# Designing a minibinder for TonB

The target is the bacterial energy transducer TonB.

Target sequence: MPPRSDASHLNNPAPAYPALSRRLSEQGQVLLNVYILANGAVGEINLRRSSGYPRLDEAAMAAVQRWRYLPARRGGEPIPFWYVQPIIFALNR

Starting binder sequence: GDKAYVVSAQMNGPEDEESKEEFIEISSRIFRKLVSGSESAETLASLLKQSSKAVNEFNELYIDEDADEDDVEEAAEKVLRLKDKIVALL

Here is the predicted structure of the unmutated complex.
């Protein structure tokens, strides 16, 4: 069945905050280098900067792997492009 | 009274390292604001959720061959307005 018209299932959902990370008060910013293909799909991901916690880093990479982007364009034509994608895990006390 | 946020910062991908550094700094300021415990942290988190939804709506219109060009433009303007509101809190 095709997705319904609500945008939540077609979107780039943020990763869930890992439950163990919440219990251990792990937080930080993950910076990813994301190679966005001409069709908007993610081709490659590498870790530009760790949050300091591998669990958060892995959650961010897994989520972004499934994302879709609008591709960069040159002269009206879509082209592949390296993008920096921050993912923030924050706890407010 | 703990809240947990998972948010992405989004902007056009700049081509040079100076522009990428500015984007990364904006993302770092978002992180610091969200963990600060200030009243504006909840406002910022709400704006970030609205921004994510607005980006998704724009993307859906952008790829829709039947979408009205004025609707695409309006969706793009909403994304920019939300970005400006977010930056204003930082």
């Amino acid at each position: 069945m095709p997705p319904r018209s609500d945008a939540s299932h077609l979107n780039n959902p943020a990763p869930a905050y890992p439950a163990l990370s919440r219990r251990l008060s792990e937080q930080g910013q993950v910076l990813l280098n994301v190679y966005i293909l001409a069709n908007g799909a993610v081709g490659e991901i590498n870790l530009r900067r760790s949050s300091g916690y591998p669990r958060l880093d892995e959650a961010a990479m897994a989520a972004v792997q499934r994302w879709r982007y609008l591709p960069a364009r040159r002269g009206g034509e879509p082209i592949p492009f390296w993008y920096v994608q921050p993912i923030i895990f924050a706890l407010n006390r | 009274g703990d809240k947990a946020y998972v948010v992405s910062a989004q902007m056009n991908g700049p081509e040079d390292e100076e522009s990428k550094e500015e984007f990364i700094e904006i993302s770092s300021r978002i992180f610091r604001k969200l963990v600060s415990g200030s009243e504006s942290a909840e406002t910022l988190a709400s704006l970030l959720k609205q921004s994510s939804k607005a980006v998704n709506e724009f993307n859906e219109l952008y790829i829709d061959e039947d979408a009205d060009e004025d609707d695409v433009e309006e969706a793009a303007e909403k994304v920019l307005r939300l970005k400006d509101k977010i930056v204003a809190l930082l």

All structures and changes in binding described here are computed predictions, with no measurement to confirm them.

## Mutant 1

What do p.Phe31Val and p.Phe58Asn do to the starting binder?

They are predicted to impair binding severely and are dropped. Binder Phe31, in helix 1, lies against TonB's Gln27, Gly28, Ile88 and Ala90, a patch that valine may be too small to cover. Binder Phe58, in helix 2, has no lasting target contact but could support the fold. The mutant cannot be placed reliably on TonB, so both explanations are tentative.

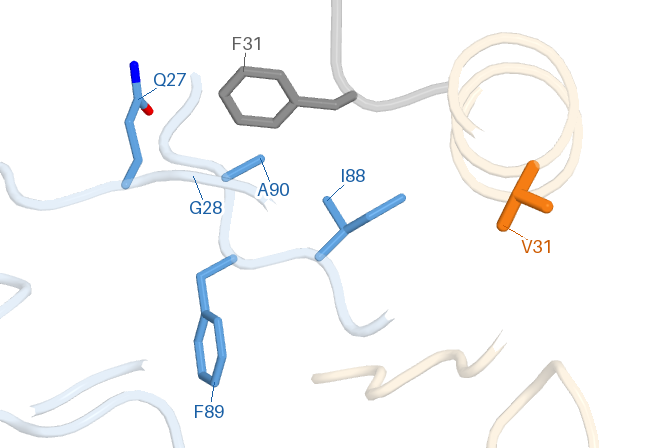
p.Phe31Val is overlaid on the earlier pose, with the old side chain gray, the new one orange, and TonB's Gln27, Gly28, Ile88, Phe89 and Ala90 blue. Only one of the repeated predictions is pictured each time, with dashes for its possible hydrogen bonds; the discussion ignores those that don't recur across predictions.

## Mutant 2

How does helix 1 respond to p.Ser27Leu and p.Leu34Asn?

The predicted loss is large, so the starting design stays. Binder Ser27 hydrogen-bonds to TonB's Gln29 and touches its Pro86, whereas leucine, lacking a hydroxyl, meets target Ile88. Binder Leu34 contacts TonB's Ala90 and Asn92, and the polar asparagine keeps neither. The binder also shifts, losing several contacts along its strand.

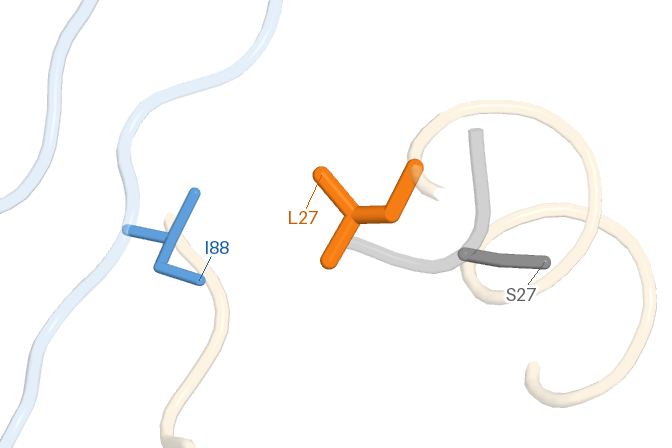
p.Ser27Leu appears beside TonB's Ile88, with the old binder overlaid on the new pose.

## Mutant 3

What follows from p.Ala9Val with p.Lys20Gln?

The pair is predicted to improve binding and is carried forward. Just past the binder's strand, Val9 keeps alanine's contacts with TonB's Gln85 and Pro86, adds a backbone-to-backbone hydrogen bond with that proline, and reaches target Ile88. In helix 1, binder Gln20 rests on target Val84 as lysine did. The closer fit around the valine may outweigh a lost salt bridge between binder Glu17 and target Arg48, although either mutation could contribute.

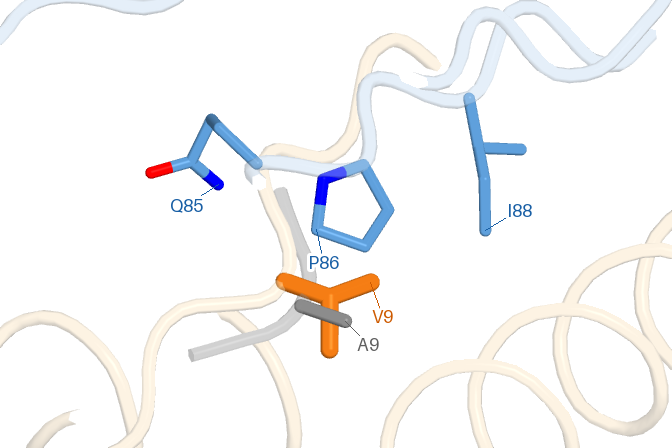
p.Ala9Val is shown with TonB's Gln85, Pro86 and Ile88.

## Mutant 4

How do p.Val7Met and p.Pro14Tyr compare with the best design so far?

They are expected to hurt binding, and neither is kept. In the binder's strand, Met7 preserves valine's backbone pairing with TonB's Ile88. In the following loop, Pro14 lies against target Tyr83, while tyrosine only grazes target Pro2. Contacts with TonB's Leu31, Leu70 and Asn92 also disappear, and new ones at its Ser5 and Gln29 apparently fail to compensate.

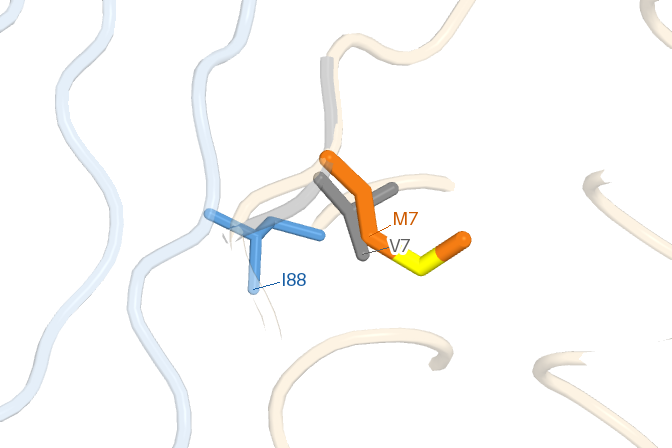
p.Val7Met is shown next to TonB's Ile88.

## Mutant 5

What is the effect of p.Ser28Asp and p.Glu60Asn?

The predicted effect is positive, and both join the best design so far. In helix 1, binder Asp28 still hydrogen-bonds to TonB's Gln29 and adds a salt bridge to its Arg49, which neutral serine cannot form. In helix 2, binder Asn60 brushes target His9 and Leu10, where glutamate brushed only the leucine. Charge pairing is a plausible reason for the gain, but the mutations are not tested separately.

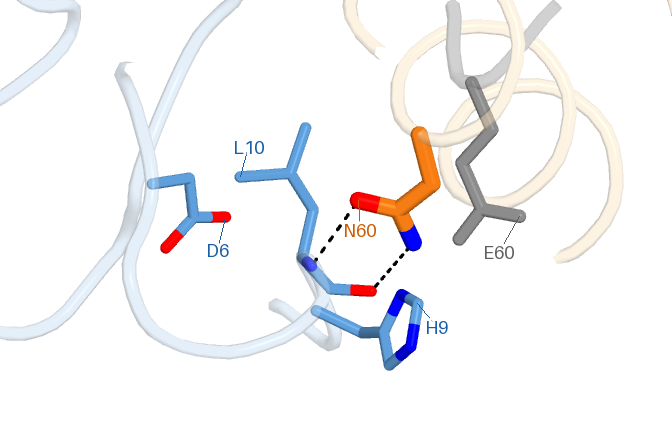
p.Glu60Asn appears with TonB's Asp6, His9 and Leu10.

## Mutant 6

Where do p.Ser8Ala and p.Val87Ile take the design?

They are predicted to boost binding, and both are kept. Binder position 8, in the strand, sits against TonB's Trp67 before and after, and binder Gln10 now meets that ring too. Removing a hydroxyl may suit the aromatic surface. Binder position 87, in helix 3, has no persistent target contact in either form, though it could act through the fold.

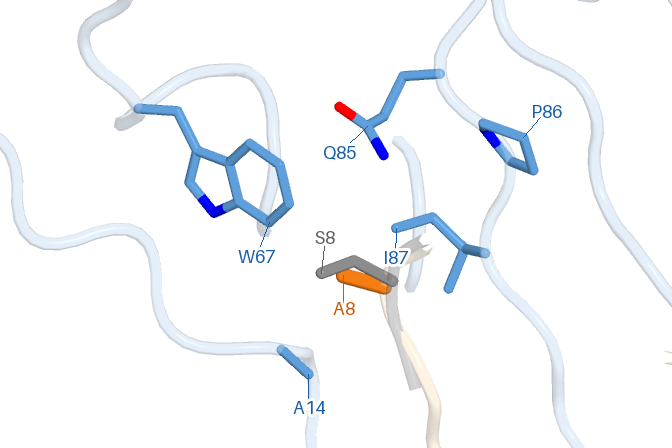
p.Ser8Ala is shown among TonB's Ala14, Trp67, Gln85, Pro86 and Ile87.

## Mutant 7

What happens with p.Gly1Gln and p.Val6Leu?

A large predicted loss rules the pair out. In the binder's strand, Val6 nestles among TonB's Pro15, Tyr17 and Phe89. Leu6 meets target Trp67 instead, in a shifted pose that breaks the backbone pairing of binder Lys3 with target Asn92. Leucine's shape may fit the original site poorly. At the binder's tip, Gln1 loses only glycine's faint contacts with target Asn92 and Arg93.

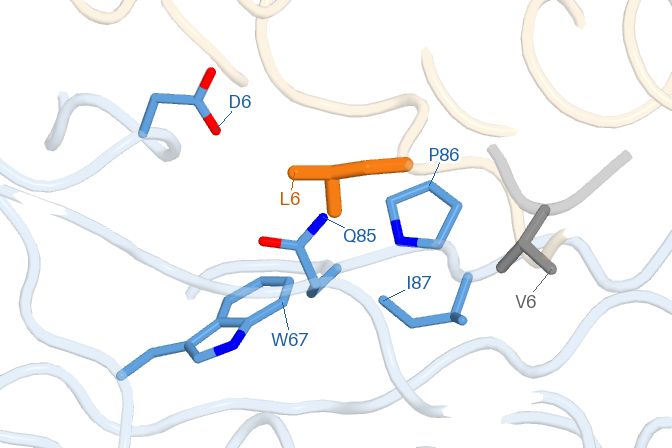
p.Val6Leu appears near TonB's Trp67, Gln85 and Ile87, with the old binder overlaid on the new pose.

## Mutant 8

How does the binder fare with p.Gln10Asn and p.Tyr62Ile?

These mutations are predicted to diminish binding and are set aside. In the binder's loop, Gln10 lies on TonB's Trp67, while the shorter asparagine hydrogen-bonds to its Ser5 and Asp6. In helix 2, replacing tyrosine with isoleucine trades target Leu70 for target Arg4. Binder Asn60 also loses contacts with TonB's His9 and Leu10, suggesting that the helix sits less favorably.

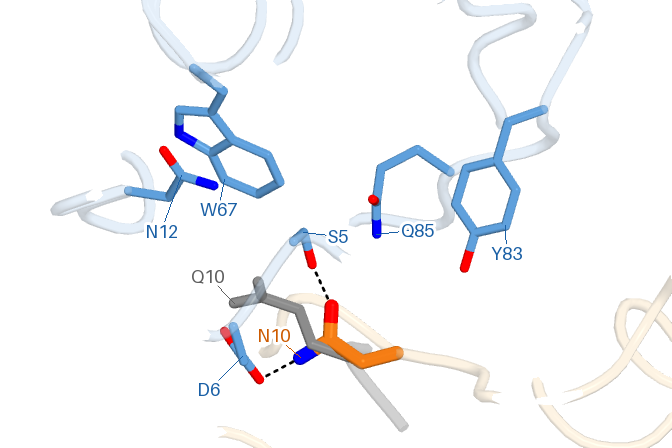
p.Gln10Asn is shown with TonB's Ser5, Asp6 and Trp67.

## Mutant 9

What comes of pairing p.Ala4Lys with p.Ser38Asp?

The predicted effect is negative, so the best design so far stands. Binder Ala4, in the strand, fits against TonB's Tyr17 and Arg22. Lysine keeps both contacts but brings a positive charge close to the arginine, probably causing repulsion. In a binder loop, Asp38 gives up serine's marginal contact with target Asn92.

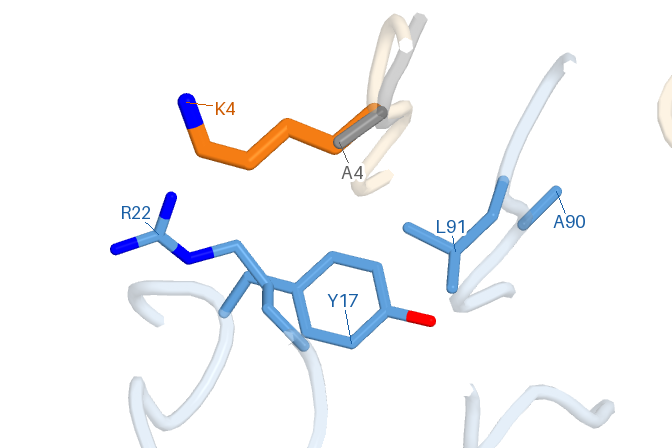
p.Ala4Lys appears beside TonB's Tyr17 and Arg22.

## Mutant 10

What do p.Pro14Leu and p.Ser27Tyr change?

They are expected to hurt binding badly and are discarded. Binder Tyr27 still touches TonB's Pro86 but loses serine's hydrogen bond to its Gln29, and neighboring binder Phe23 comes off that proline. The ring may be too bulky for this stretch of helix 1. In the loop, binder Leu14 loses proline's light touch on target Leu70.

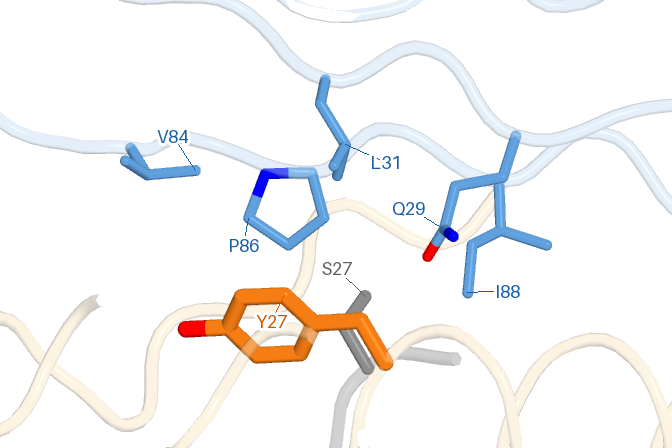
p.Ser27Tyr is shown among TonB's Gln29, Leu31, Pro86 and Ile88.

## Mutant 11

What about p.Ser27Pro together with p.Leu34Glu?

The pair is predicted to impair binding greatly and is not kept. No dependable pose emerges, so the new contacts are unknown. Proline at binder position 27 lacks the hydroxyl that bonds to TonB's Gln29 and may distort helix 1. Glutamate puts a charge where binder Leu34 covers the hydrophobic target Ile88.

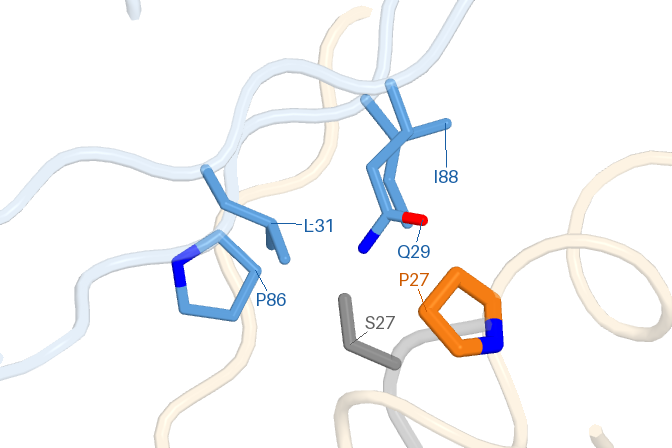
p.Ser27Pro appears with TonB's Gln29, Leu31, Pro86 and Ile88.

## Mutant 12

How do p.Gly1Gln and p.Ala41Ser affect the design?

Predicted binding is essentially unchanged, and the best design so far is retained. Binder position 1, at the tip, and position 41, in helix 2, only skim TonB's Asn92 before and after. Since p.Gly1Gln is tolerated here, p.Val6Leu is the likely cause of the loss in mutant 7.

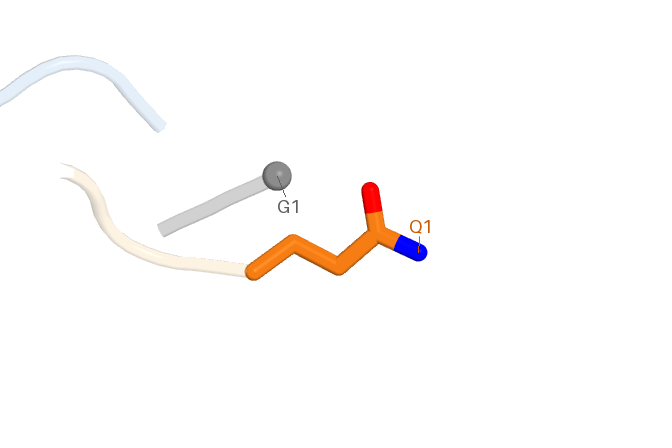
p.Gly1Gln is shown with no TonB residue near enough to draw.

## Mutant 13

What happens when the loop after the strand receives p.Gln10Glu and p.Pro14Glu?

The result is a predicted loss, and both are dropped. Binder Glu10 leaves TonB's Trp67 and only grazes its Ser5 and Tyr83, while binder Glu14 loses proline's faint contact with target Leu70. A charged carboxylate may suit the tryptophan surface less than glutamine's neutral amide. Binder Met11 gains contacts with target Tyr83, apparently too little to compensate.

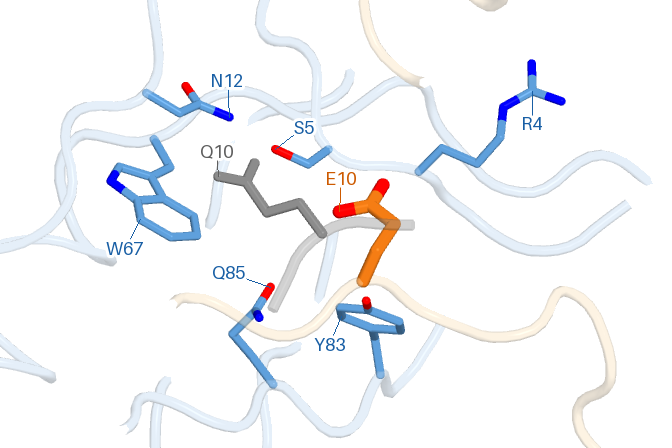
p.Gln10Glu is shown near TonB's Ser5, Trp67 and Tyr83.

## Mutant 14

What results from p.Lys3Phe and p.Ala41Ser?

They are predicted to diminish binding sharply and are left behind. The backbone of binder Lys3 pairs with TonB's Asn92, but Phe3 pairs with its Ala90, the former partner of binder Tyr5. Binder Ala4 also leaves target Tyr17 and Arg22, so the strand seems to slip out of register. Binder Ser41 loses only a slight contact and is tolerated in mutant 12, which points to the phenylalanine.

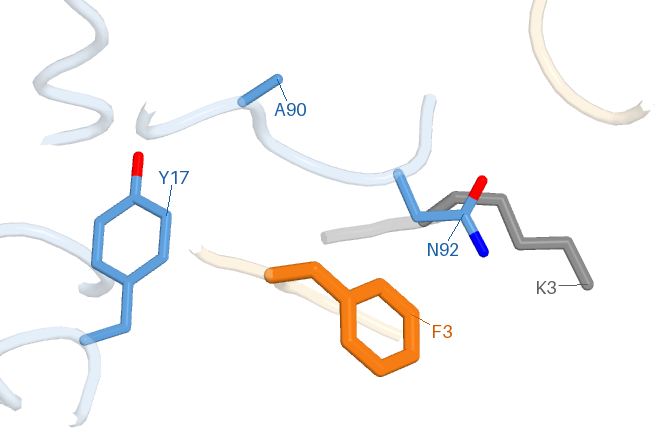
p.Lys3Phe appears with TonB's Tyr17, Ala90 and Asn92, with the old binder overlaid on the new pose.

## Mutant 15

How does the design respond to p.Val9Ala and p.Asn56Ala?

The predicted effect is strongly negative, so neither is adopted. Binder Ala9 contacts TonB's Tyr83, giving up valine's hydrogen bonds with its Gln85 and Pro86. In helix 2, binder Asn56 hydrogen-bonds to the backbone of target Leu10 and Asn11, whereas alanine has no side-chain amide and merely brushes target His9. Losing either anchor could explain the result.

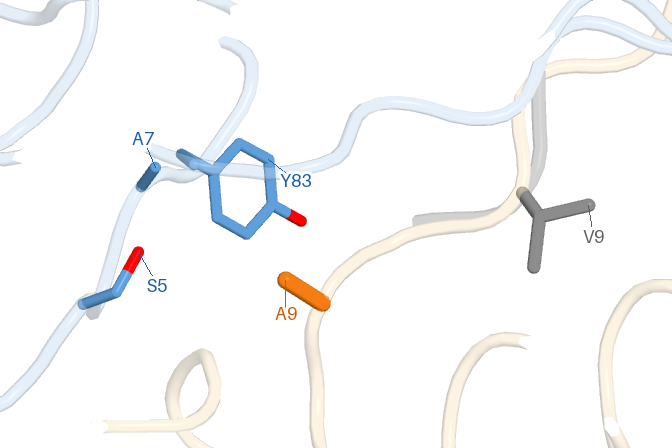
p.Val9Ala appears near TonB's Ser5, Ala7 and Tyr83, with the old binder overlaid on the new pose.

## Mutant 16

What do p.Ala4Tyr and p.Val7Leu do to the strand?

They bring a large predicted loss and are rejected. The modelled complex is too uncertain to show why. Tyrosine may crowd the spot where binder Ala4 meets TonB's Tyr17 and Arg22. Leucine favors strands less than valine does, which could weaken the pairing of binder position 7 with target Ile88.

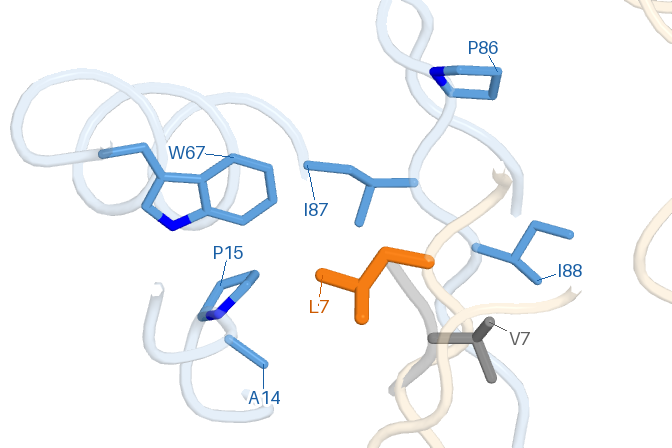
p.Val7Leu is shown with TonB's Trp67, Pro86, Ile87 and Ile88.

## Mutant 17

What is the outcome of p.Glu15Ile with p.Asp28Tyr?

The combination is expected to hurt binding and is not carried forward. In the binder's loop, Ile15 reaches TonB's Tyr83, where glutamate had no stable partner. Binder Tyr28, however, forfeits aspartate's salt bridge to target Arg49 and its hydrogen bond to target Gln29. Those polar links seem to be worth more than the added hydrophobic contact.

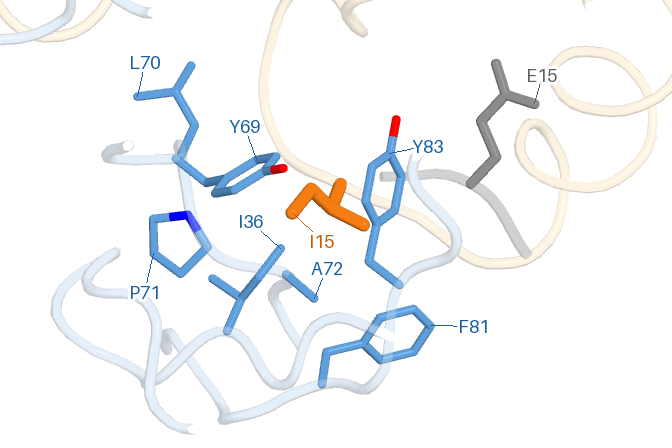
p.Glu15Ile appears near TonB's Leu70, Phe81 and Tyr83, with the old binder overlaid on the new pose.

## Mutant 18

How do p.Val6Asn and p.Val35Ala fare?

The predicted effect is about neutral, leaving the best design so far in place. Binder Asn6 stays against TonB's Tyr17 and Phe89 and hydrogen-bonds to the backbone of its Pro15. In helix 1, binder Ala35 only skims target Gln27 and Ala90, which valine contacts fully. The new bond may offset the lost packing, or both changes may matter little.

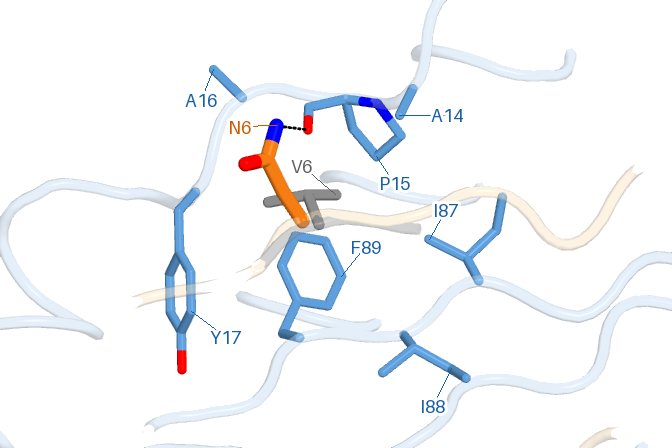
p.Val6Asn is shown among TonB's Pro15, Tyr17 and Phe89.

## Mutant 19

What follows from p.Ala4Asp and p.Leu34Tyr?

They are predicted to impair binding severely and are dropped. Binder Asp4 keeps alanine's contacts, reaches TonB's Leu91 and forms a salt bridge with its Arg22. Binder Tyr34 touches target Ala90 as well as Ile88. These added contacts do not explain the loss. The larger side chains may displace others, since binder Val35 leaves target Gln27 and Ala90, and binder Gln10 leaves target Trp67.

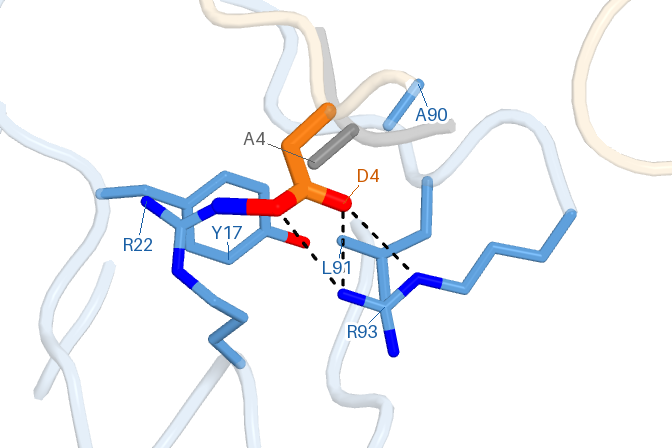
p.Ala4Asp appears beside TonB's Tyr17, Arg22 and Leu91.

## The resulting design

Mutant 6 is the best overall, with a large predicted gain over the start and a confidently modelled interface. It carries p.Ser8Ala, p.Ala9Val, p.Lys20Gln, p.Ser28Asp, p.Glu60Asn and p.Val87Ile.

Final binder sequence: GDKAYVVAVQMNGPEDEESQEEFIEISDRIFRKLVSGSESAETLASLLKQSSKAVNEFNNLYIDEDADEDDVEEAAEKVLRLKDKIIALL

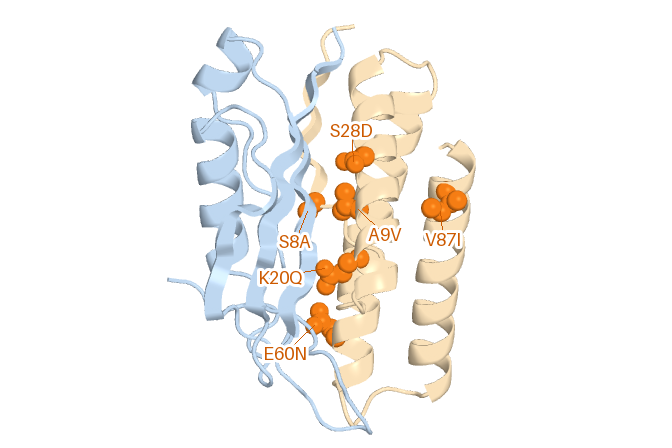
The whole complex shows TonB in pale blue and the binder in pale orange, with side chains that differ from the start as orange spheres.

## What TonB wants from a binder

The predictions favor a binder strand whose backbone at positions 3, 5, 7 and 9 pairs with TonB's Asn92, Ala90, Ile88 and Pro86. Side-chain preferences are inferred from paired mutations. They point to lysine at binder position 3, small alanines at 4 and 8, and valines at 7 and 9. Valine or asparagine fits at 6, against target Tyr17 and Phe89, and glutamine at 10, against target Trp67.

In helix 1, the predictions favor a small hydrogen-bonding Ser27 facing target Gln29, an acidic Asp28 facing target Arg49, and hydrophobic Phe31 and Leu34 over target Ile88. In helix 2, they favor the amides of Asn56 and Asn60 at the backbone of target Leu10, and aromatic Tyr62 on target Leu70.

The changes to avoid in the binder are larger residues at 4 whatever their charge, phenylalanine at 3, leucine at 6, bulk or proline at 27, and polar groups at 34. Every mutant replacing binder Pro14 also shows a predicted loss. A new contact, even a salt bridge, is not expected to help if the strand pairing or surrounding packing gives way.